A minibinder against the B5 domain of phenylalanine–tRNA ligase

The binder covered a largely helical surface, bordered by loops, on the B5 domain of the phenylalanine–tRNA ligase beta subunit from Escherichia coli O157:H7. Basic, acidic and nonpolar side chains shared this site, which the 89-residue binder met with its first two helices. All structures and binding outcomes described here were predicted by computation, not measured.

Target sequence: PKRATITLRRSKLDRLIGHHIADEQVTDILRRLGCEVTEGKDEWQAVAPSWRFDMEIEEDLVEEVARVYGYNNIPD

Starting binder: SDDDDDDDEEDDEDAIALLTRLKNRVKRAIKAKNIQAVKDETLYAAKFGLRLIKRYSEAGRLRKNPRLAKAAQEFIQAVKEFKIALKNQ

In silico complex, binder last:
């Protein structure tokens, strides 16, 4: 089975979440989700686990980061 | 809007994709065997999606992009259906 490689951009993450999550927290979250993560300038490359067919595009990662970070921790 | 319409369209498509993913999460929660077990997470996800809609609405994006407005409407409807399903448990 082929693993998805997804580029998650800092700008899109911030815009869609509406809140800035520290780089270290984002990297930790992606790794806890089972991704192989390479940190880049203003982005992450994440190789998703093969069993996560719901992790195929950048927006999938945005939602997963928001969920694991905690929707309650995002200010109104 | 501002002076970069191509960025606005890409941003709208990003929001549509996220709202669609959140809508599908809410719809799966409606069909859960134990809806009470997923209630809090689902209501928090609903709040997150509604805040996204509010930000894009206040920026005028829903008025300018019917596909985004439709995605927002469908998400709002899914949240209403979830609240009904909770009440009926």
């Amino acid at each position: 089975p082929k693993r998805a490689t997804i580029t998650l951009r800092r700008s899109k993450l911030d815009r869609l979440i509406g809140h800035h999550i520290a780089d270290e927290q984002v990297t930790d979250i992606l790794r806890r989700l089972g991704c192989e993560v390479t940190e880049g300038k203003d982005e992450w490359q994440a190789v998703a686990p093969s069993w996560r067919f719901d992790m195929e595009i950048e927006e999938d990662l945005v939602e997963e980061v928001a969920r694991v970070y905690g929707y309650n921790n995002i200010p109104d | 809007s501002d002076d970069d319409d191509d960025d606005d369209e890409e941003d709208d498509e990003d929001a549509i994709a996220l709202l669609t993913r959140l809508k599908n999460r809410v719809k799966r929660a409606i069909k859960a065997k134990n809806i009470q077990a997923v209630k809090d997470e689902t209501l928090y996800a609903a709040k997150f999606g509604l805040r996204l809609i509010k930000r894009y609405s206040e920026a005028g994006r829903l008025r300018k992009n019917p596909r985004l407005a439709k995605a927002a409407q469908e998400f709002i409807q899914a949240v209403k259906e979830f609240k009904i399903a909770l009440k009926n448990q």

Each step altered the parent sequence, meaning the best design so far, and swaps were kept only if they improved on it.

1. Phe48→Val replaced a ring on the binder's second helix that rested against target Ile17, Ala66, Tyr71 and Ile74. The swap tended to worsen predicted binding. No reliable bound arrangement emerged, but valine was probably too short to cover this nonpolar patch.

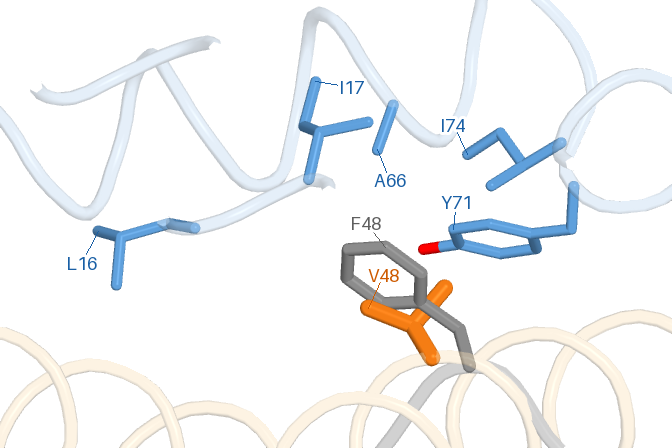
Phe48→Val, with the old side chain in gray, the new one in orange, and target Leu16, Ile17, Ala66, Tyr71 and Ile74 in blue. Only one of the repeated predictions is pictured each time, with dashes for its possible hydrogen bonds; only those that persist from model to model count as bonds in the text.

2. Asp11→Tyr changed a first-helix residue that lay against target Arg15 and formed a salt bridge with it. It left the design a weaker binder in the prediction. The complex could not be placed with confidence, though loss of the charge pair was a plausible cause.

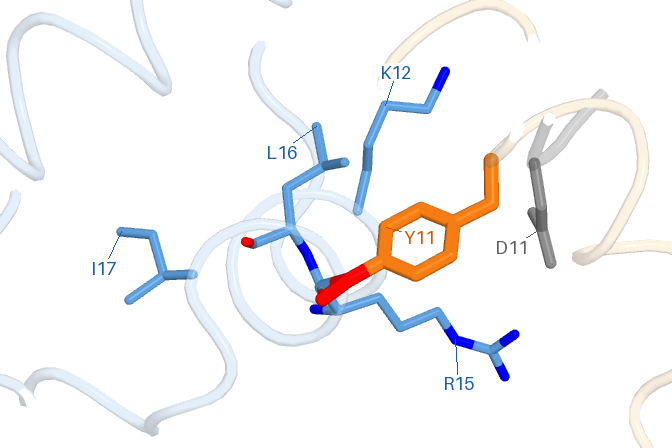
Asp11→Tyr beside target Lys12, Arg15, Leu16 and Ile17.

3. Tyr44→Val replaced a second-helix ring that touched target Tyr71 and Asn72 and hydrogen-bonded to the latter. The swap weakened predicted binding to the target. The binder's placement was uncertain, so contacts offered no explanation; valine's branched side chain may have suited the helix poorly.

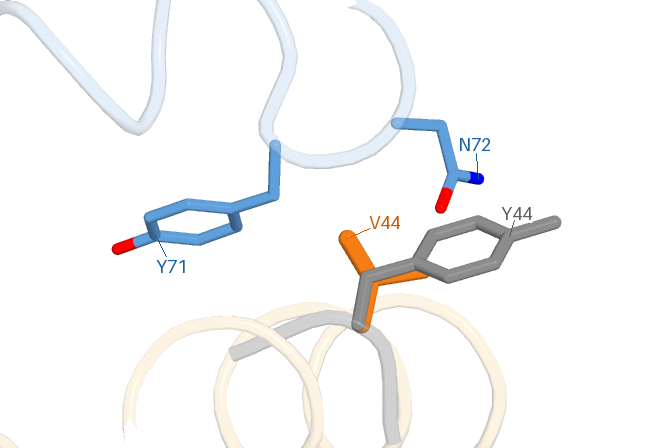
Tyr44→Val beside target Tyr71 and Asn72.

4. Tyr44→Lys put a flexible, charged chain in place of the same ring beside target Tyr71 and Asn72. Computed binding tended to worsen. Lys44 only grazed target Arg67, and the salt bridges from binder Glu10 to target Arg9 and binder Asp14 to target Arg15 disappeared. The cost may have come from this wider rearrangement.

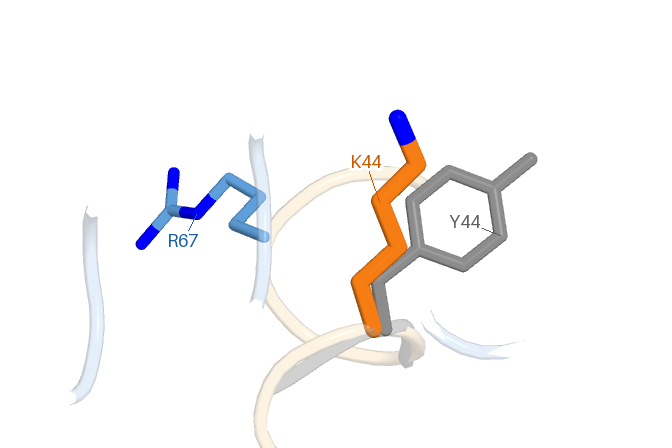
Tyr44→Lys near target Arg67, with the old binder superimposed on the new pose.

5. Asp14→Ser + Arg63→Lys changed the binder's first helix and a loop. Asp14 had touched target Lys12 and Leu16 and paired with Lys12 and Arg15, while lying near the like charge of Glu59; binder Arg63 had no lasting target contact. The swaps left a far stronger predicted binder, which became the parent sequence. Ser14 hydrogen-bonded to target Lys12 and Glu59 and still touched Leu16. Binder Asp11 gained a salt bridge to target Lys12, while binder Glu41 lost one to target Arg67. Replacing repulsion with a hydrogen bond was a plausible benefit, but neither swap was tested alone.

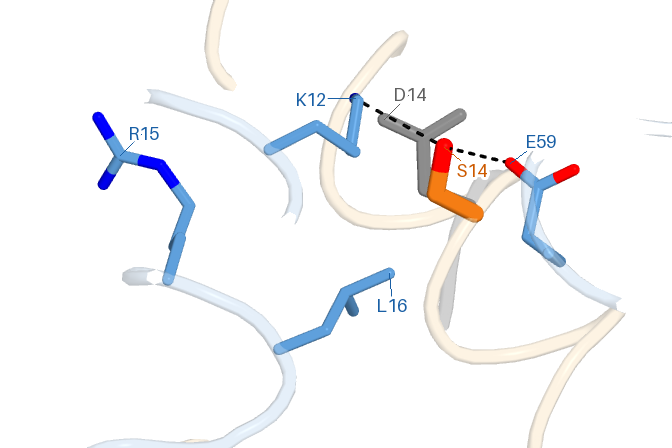
Asp14→Ser among target Lys12, Arg15, Leu16 and Glu59.

6. Arg51→Asn shortened a second-helix residue that formed a salt bridge with target Asp76 and a hydrogen bond to the Ile74 backbone. It greatly weakened modelled binding. Asn51 scarcely reached target Pro75 and Asp76, and binder Arg21 lost its salt bridge and backbone hydrogen bond to target Asp54. The penalty may have reflected these local and distant losses together.

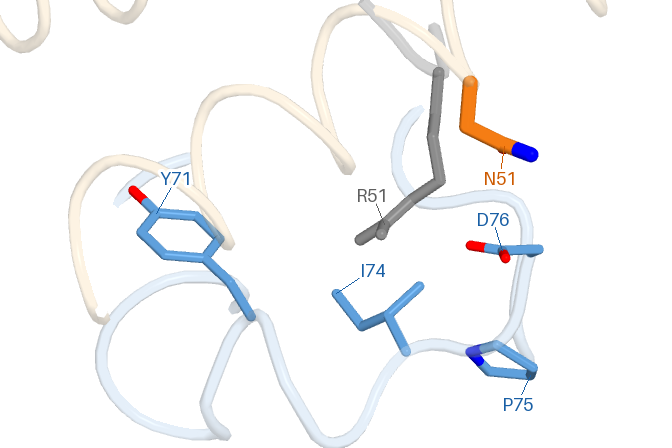
Arg51→Asn near target Tyr71, Ile74, Pro75 and Asp76.

7. Glu10→Tyr + Glu41→Tyr replaced an acid on each contacting helix. Glu10 had paired with target Arg9, whereas Glu41 only brushed target Arg67 and Tyr71. Predicted binding was much worse. Tyr41 settled against those same neighbors, but Tyr10 found no stable partner, and binder Asp11 lost its bridge to target Lys12. Poorer charge pairing was a likely reason, although the swaps' effects could not be separated.

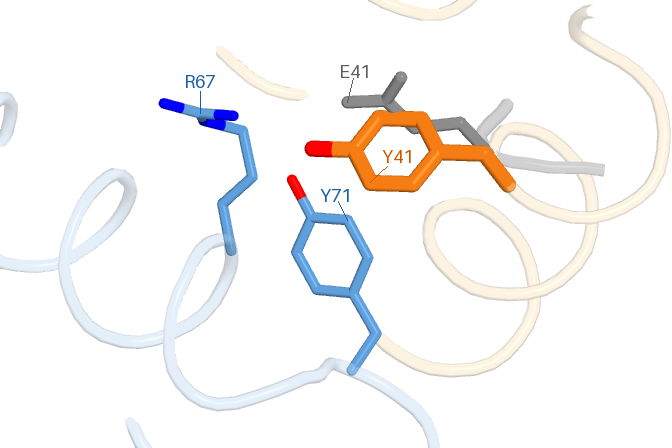
Glu41→Tyr beside target Arg67 and Tyr71.

8. Arg25→Met + Tyr44→Arg also changed both helices. Arg25 had bridged to target Glu63 and Glu64 near the like-charged Arg67, and Tyr44 had leaned on target Tyr71 and Asn72. The swaps left an about equally good binder in the prediction and were not kept. Met25 made only glancing contact with target Glu63 and Tyr71, while Arg44 retained the tyrosine's partners. Relief of repulsion may have offset the lost bridges, or the swaps may have offset each other.

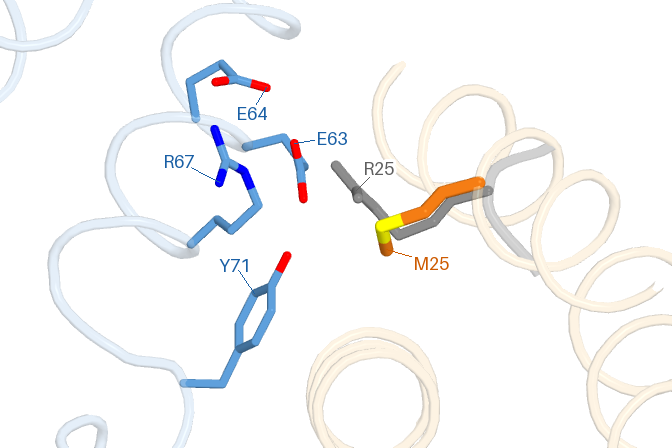
Arg25→Met near target Glu63, Glu64, Arg67 and Tyr71.

9. Ser14→Tyr enlarged the residue that hydrogen-bonded to target Lys12 and Glu59 and touched Leu16. It sharply weakened computed binding. Tyr14 hydrogen-bonded to target Arg9 and Glu58 instead, while binder Leu18, Arg21 and Arg25 lost contacts with target Glu63, Asp54 and Glu64, respectively. The bulky ring probably disturbed the seating of the first helix.

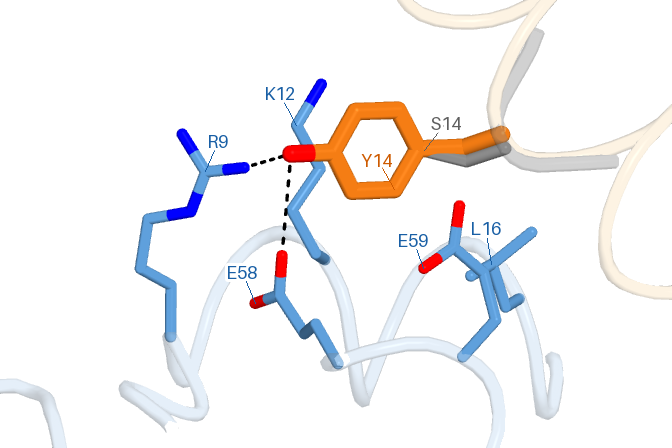
Ser14→Tyr among target Arg9, Lys12, Leu16, Glu58 and Glu59.

10. Thr20→Asn changed a first-helix residue with no persistent target contact. It tended to improve predicted binding slightly and entered the parent sequence. Asn20 had no regular partner either, so contacts did not explain the small gain.

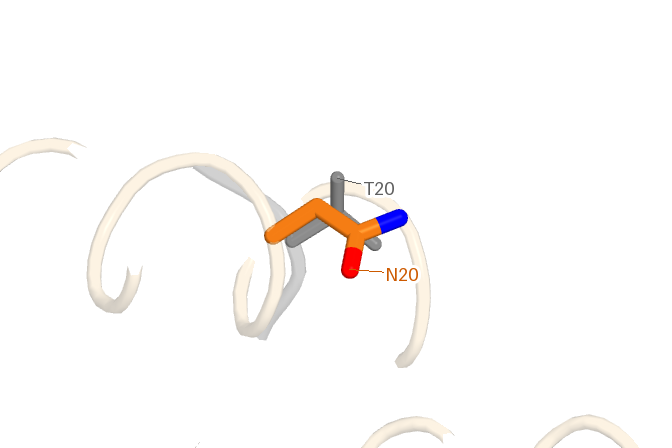
Thr20→Asn, with no target residue close enough to be drawn.

11. Arg51→Asn was made again, now alongside binder Asn20. Here the arginine had paired with target Asp76 and hydrogen-bonded to the backbones of Tyr71 and Ile74. The swap left a roughly equal predicted binder and was not retained. Asn51 hydrogen-bonded to target Asp76, and binder Lys47 took over the salt bridge. This compensation may explain the contrast with step 6, although how Asn20 could have influenced it was unclear.

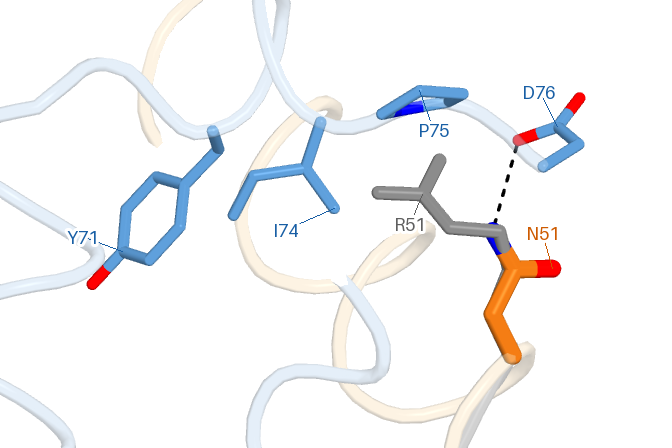
Arg51→Asn with target Tyr71, Ile74, Pro75 and Asp76.

12. Leu18→Tyr replaced a first-helix side chain that nestled against target Leu16 and Glu63. Modelled binding became far worse. Tyr18 touched target Ile57 and Glu59 and hydrogen-bonded to Glu63, but the binder shifted, breaking the links from its Glu10 to target Arg9 and its Ser14 to target Lys12. The leucine's site apparently could not accommodate the larger, more polar ring.

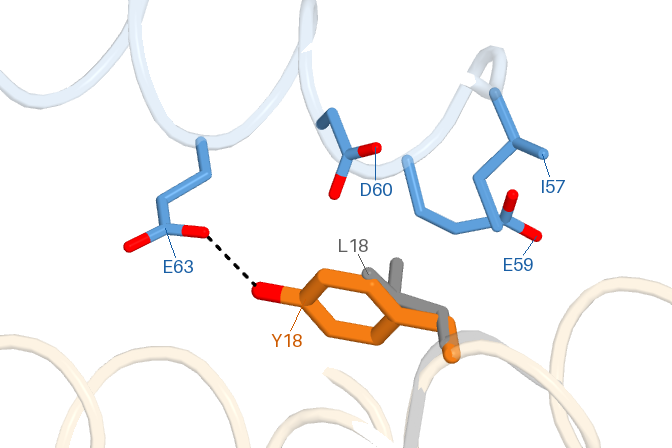
Leu18→Tyr near target Ile57, Glu59, Asp60 and Glu63, with the old binder superimposed on the new pose.

13. Glu13→Ala + Ala17→Leu altered the first helix, where Glu13 had no sustained target contact and Ala17 touched target Glu59. The pair weakened predicted binding. Ala13 remained unengaged, and Leu17 still met only Glu59. Binder Asp8 gained a salt bridge to target Arg15, while binder Asp11 lost its bridge to target Lys12. Either added bulk or reduced negative charge could have been responsible.

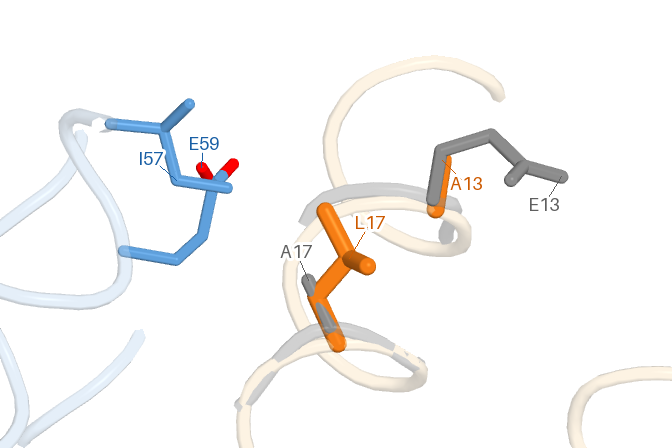
Glu13→Ala + Ala17→Leu with target Ile57 and Glu59.

14. Tyr44→Ala + Arg51→Asn shortened two second-helix residues. Tyr44 had lain against target Tyr71 and Asn72, and Arg51 had engaged target Asp76 and the backbones of Tyr71 and Ile74. The swaps left a stronger predicted binder, which became the parent sequence. Ala44 still touched target Tyr71, while binder Asn51 hydrogen-bonded to target Asp76 and binder Lys47 paired with its charge. Because Arg51→Asn alone had been neutral on this parent, the gain pointed to Ala44, at least in combination with Asn51. Alanine favors helices more than valine does and is smaller than lysine, which might explain the contrast with steps 3 and 4, though their parent differed.

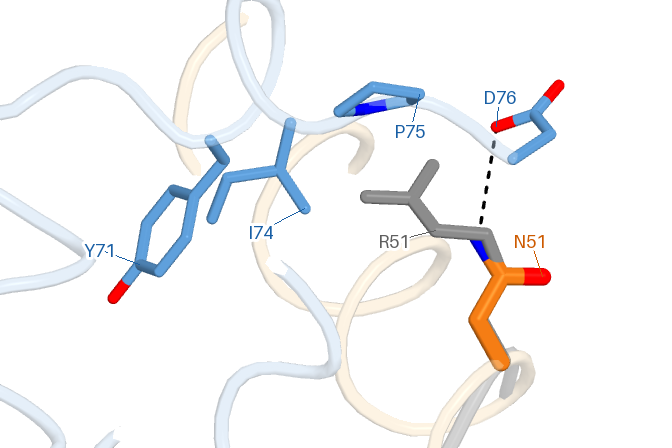
Arg51→Asn beside target Tyr71, Ile74, Pro75 and Asp76.

15. Phe48→Met exchanged the ring against target Ile17, Ala66, Tyr71 and Ile74 for a flexible nonpolar chain. It weakened computed binding to the target. Met48 kept these partners except Ile74, and binder Lys47 lost its bridge to target Asp76. As with valine, nonpolar character seemed insufficient without the ring's breadth.

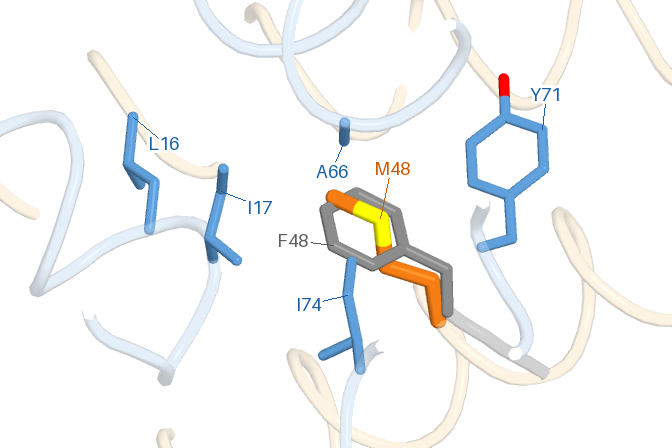
Phe48→Met among target Leu16, Ile17, Ala66, Tyr71 and Ile74.

The best design came from step 14. It carried Asp14→Ser + Thr20→Asn + Tyr44→Ala + Arg51→Asn + Arg63→Lys and was predicted to bind far better than the starting binder.

Final binder: SDDDDDDDEEDDESAIALLNRLKNRVKRAIKAKNIQAVKDETLAAAKFGLNLIKRYSEAGRLKKNPRLAKAAQEFIQAVKEFKIALKNQ

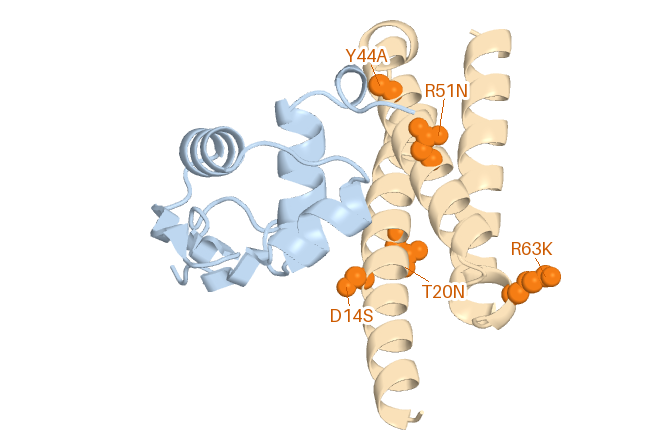
The whole final complex, with the target in pale blue, the binder in pale orange and side chains that differ from the start as orange spheres.

Along the binder's first helix, the predictions favored matched charges and modest bulk. Acidic Glu10 and Asp11 faced target Arg9, Lys12 and Arg15, while Arg21 and Arg25 faced the acidic patch around target Glu63 and Glu64, although Arg25 was replaceable in one paired swap. Between these groups, the preferred design had a small, neutral hydrogen-bonding residue at position 14, alanine at 17 and leucine at 18.

On the second helix, the predictions favored phenylalanine at 48 over target Ile17, Ala66, Tyr71 and Ile74, and alanine at 44 together with asparagine at 51. Target Asp76 appeared to need a positive partner, supplied by either binder Arg51 or Lys47. The changes to avoid, on this computed evidence, were tyrosine at binder positions 11, 14 or 18 or at 10 and 41 together, valine or lysine at 44, and valine or methionine at 48.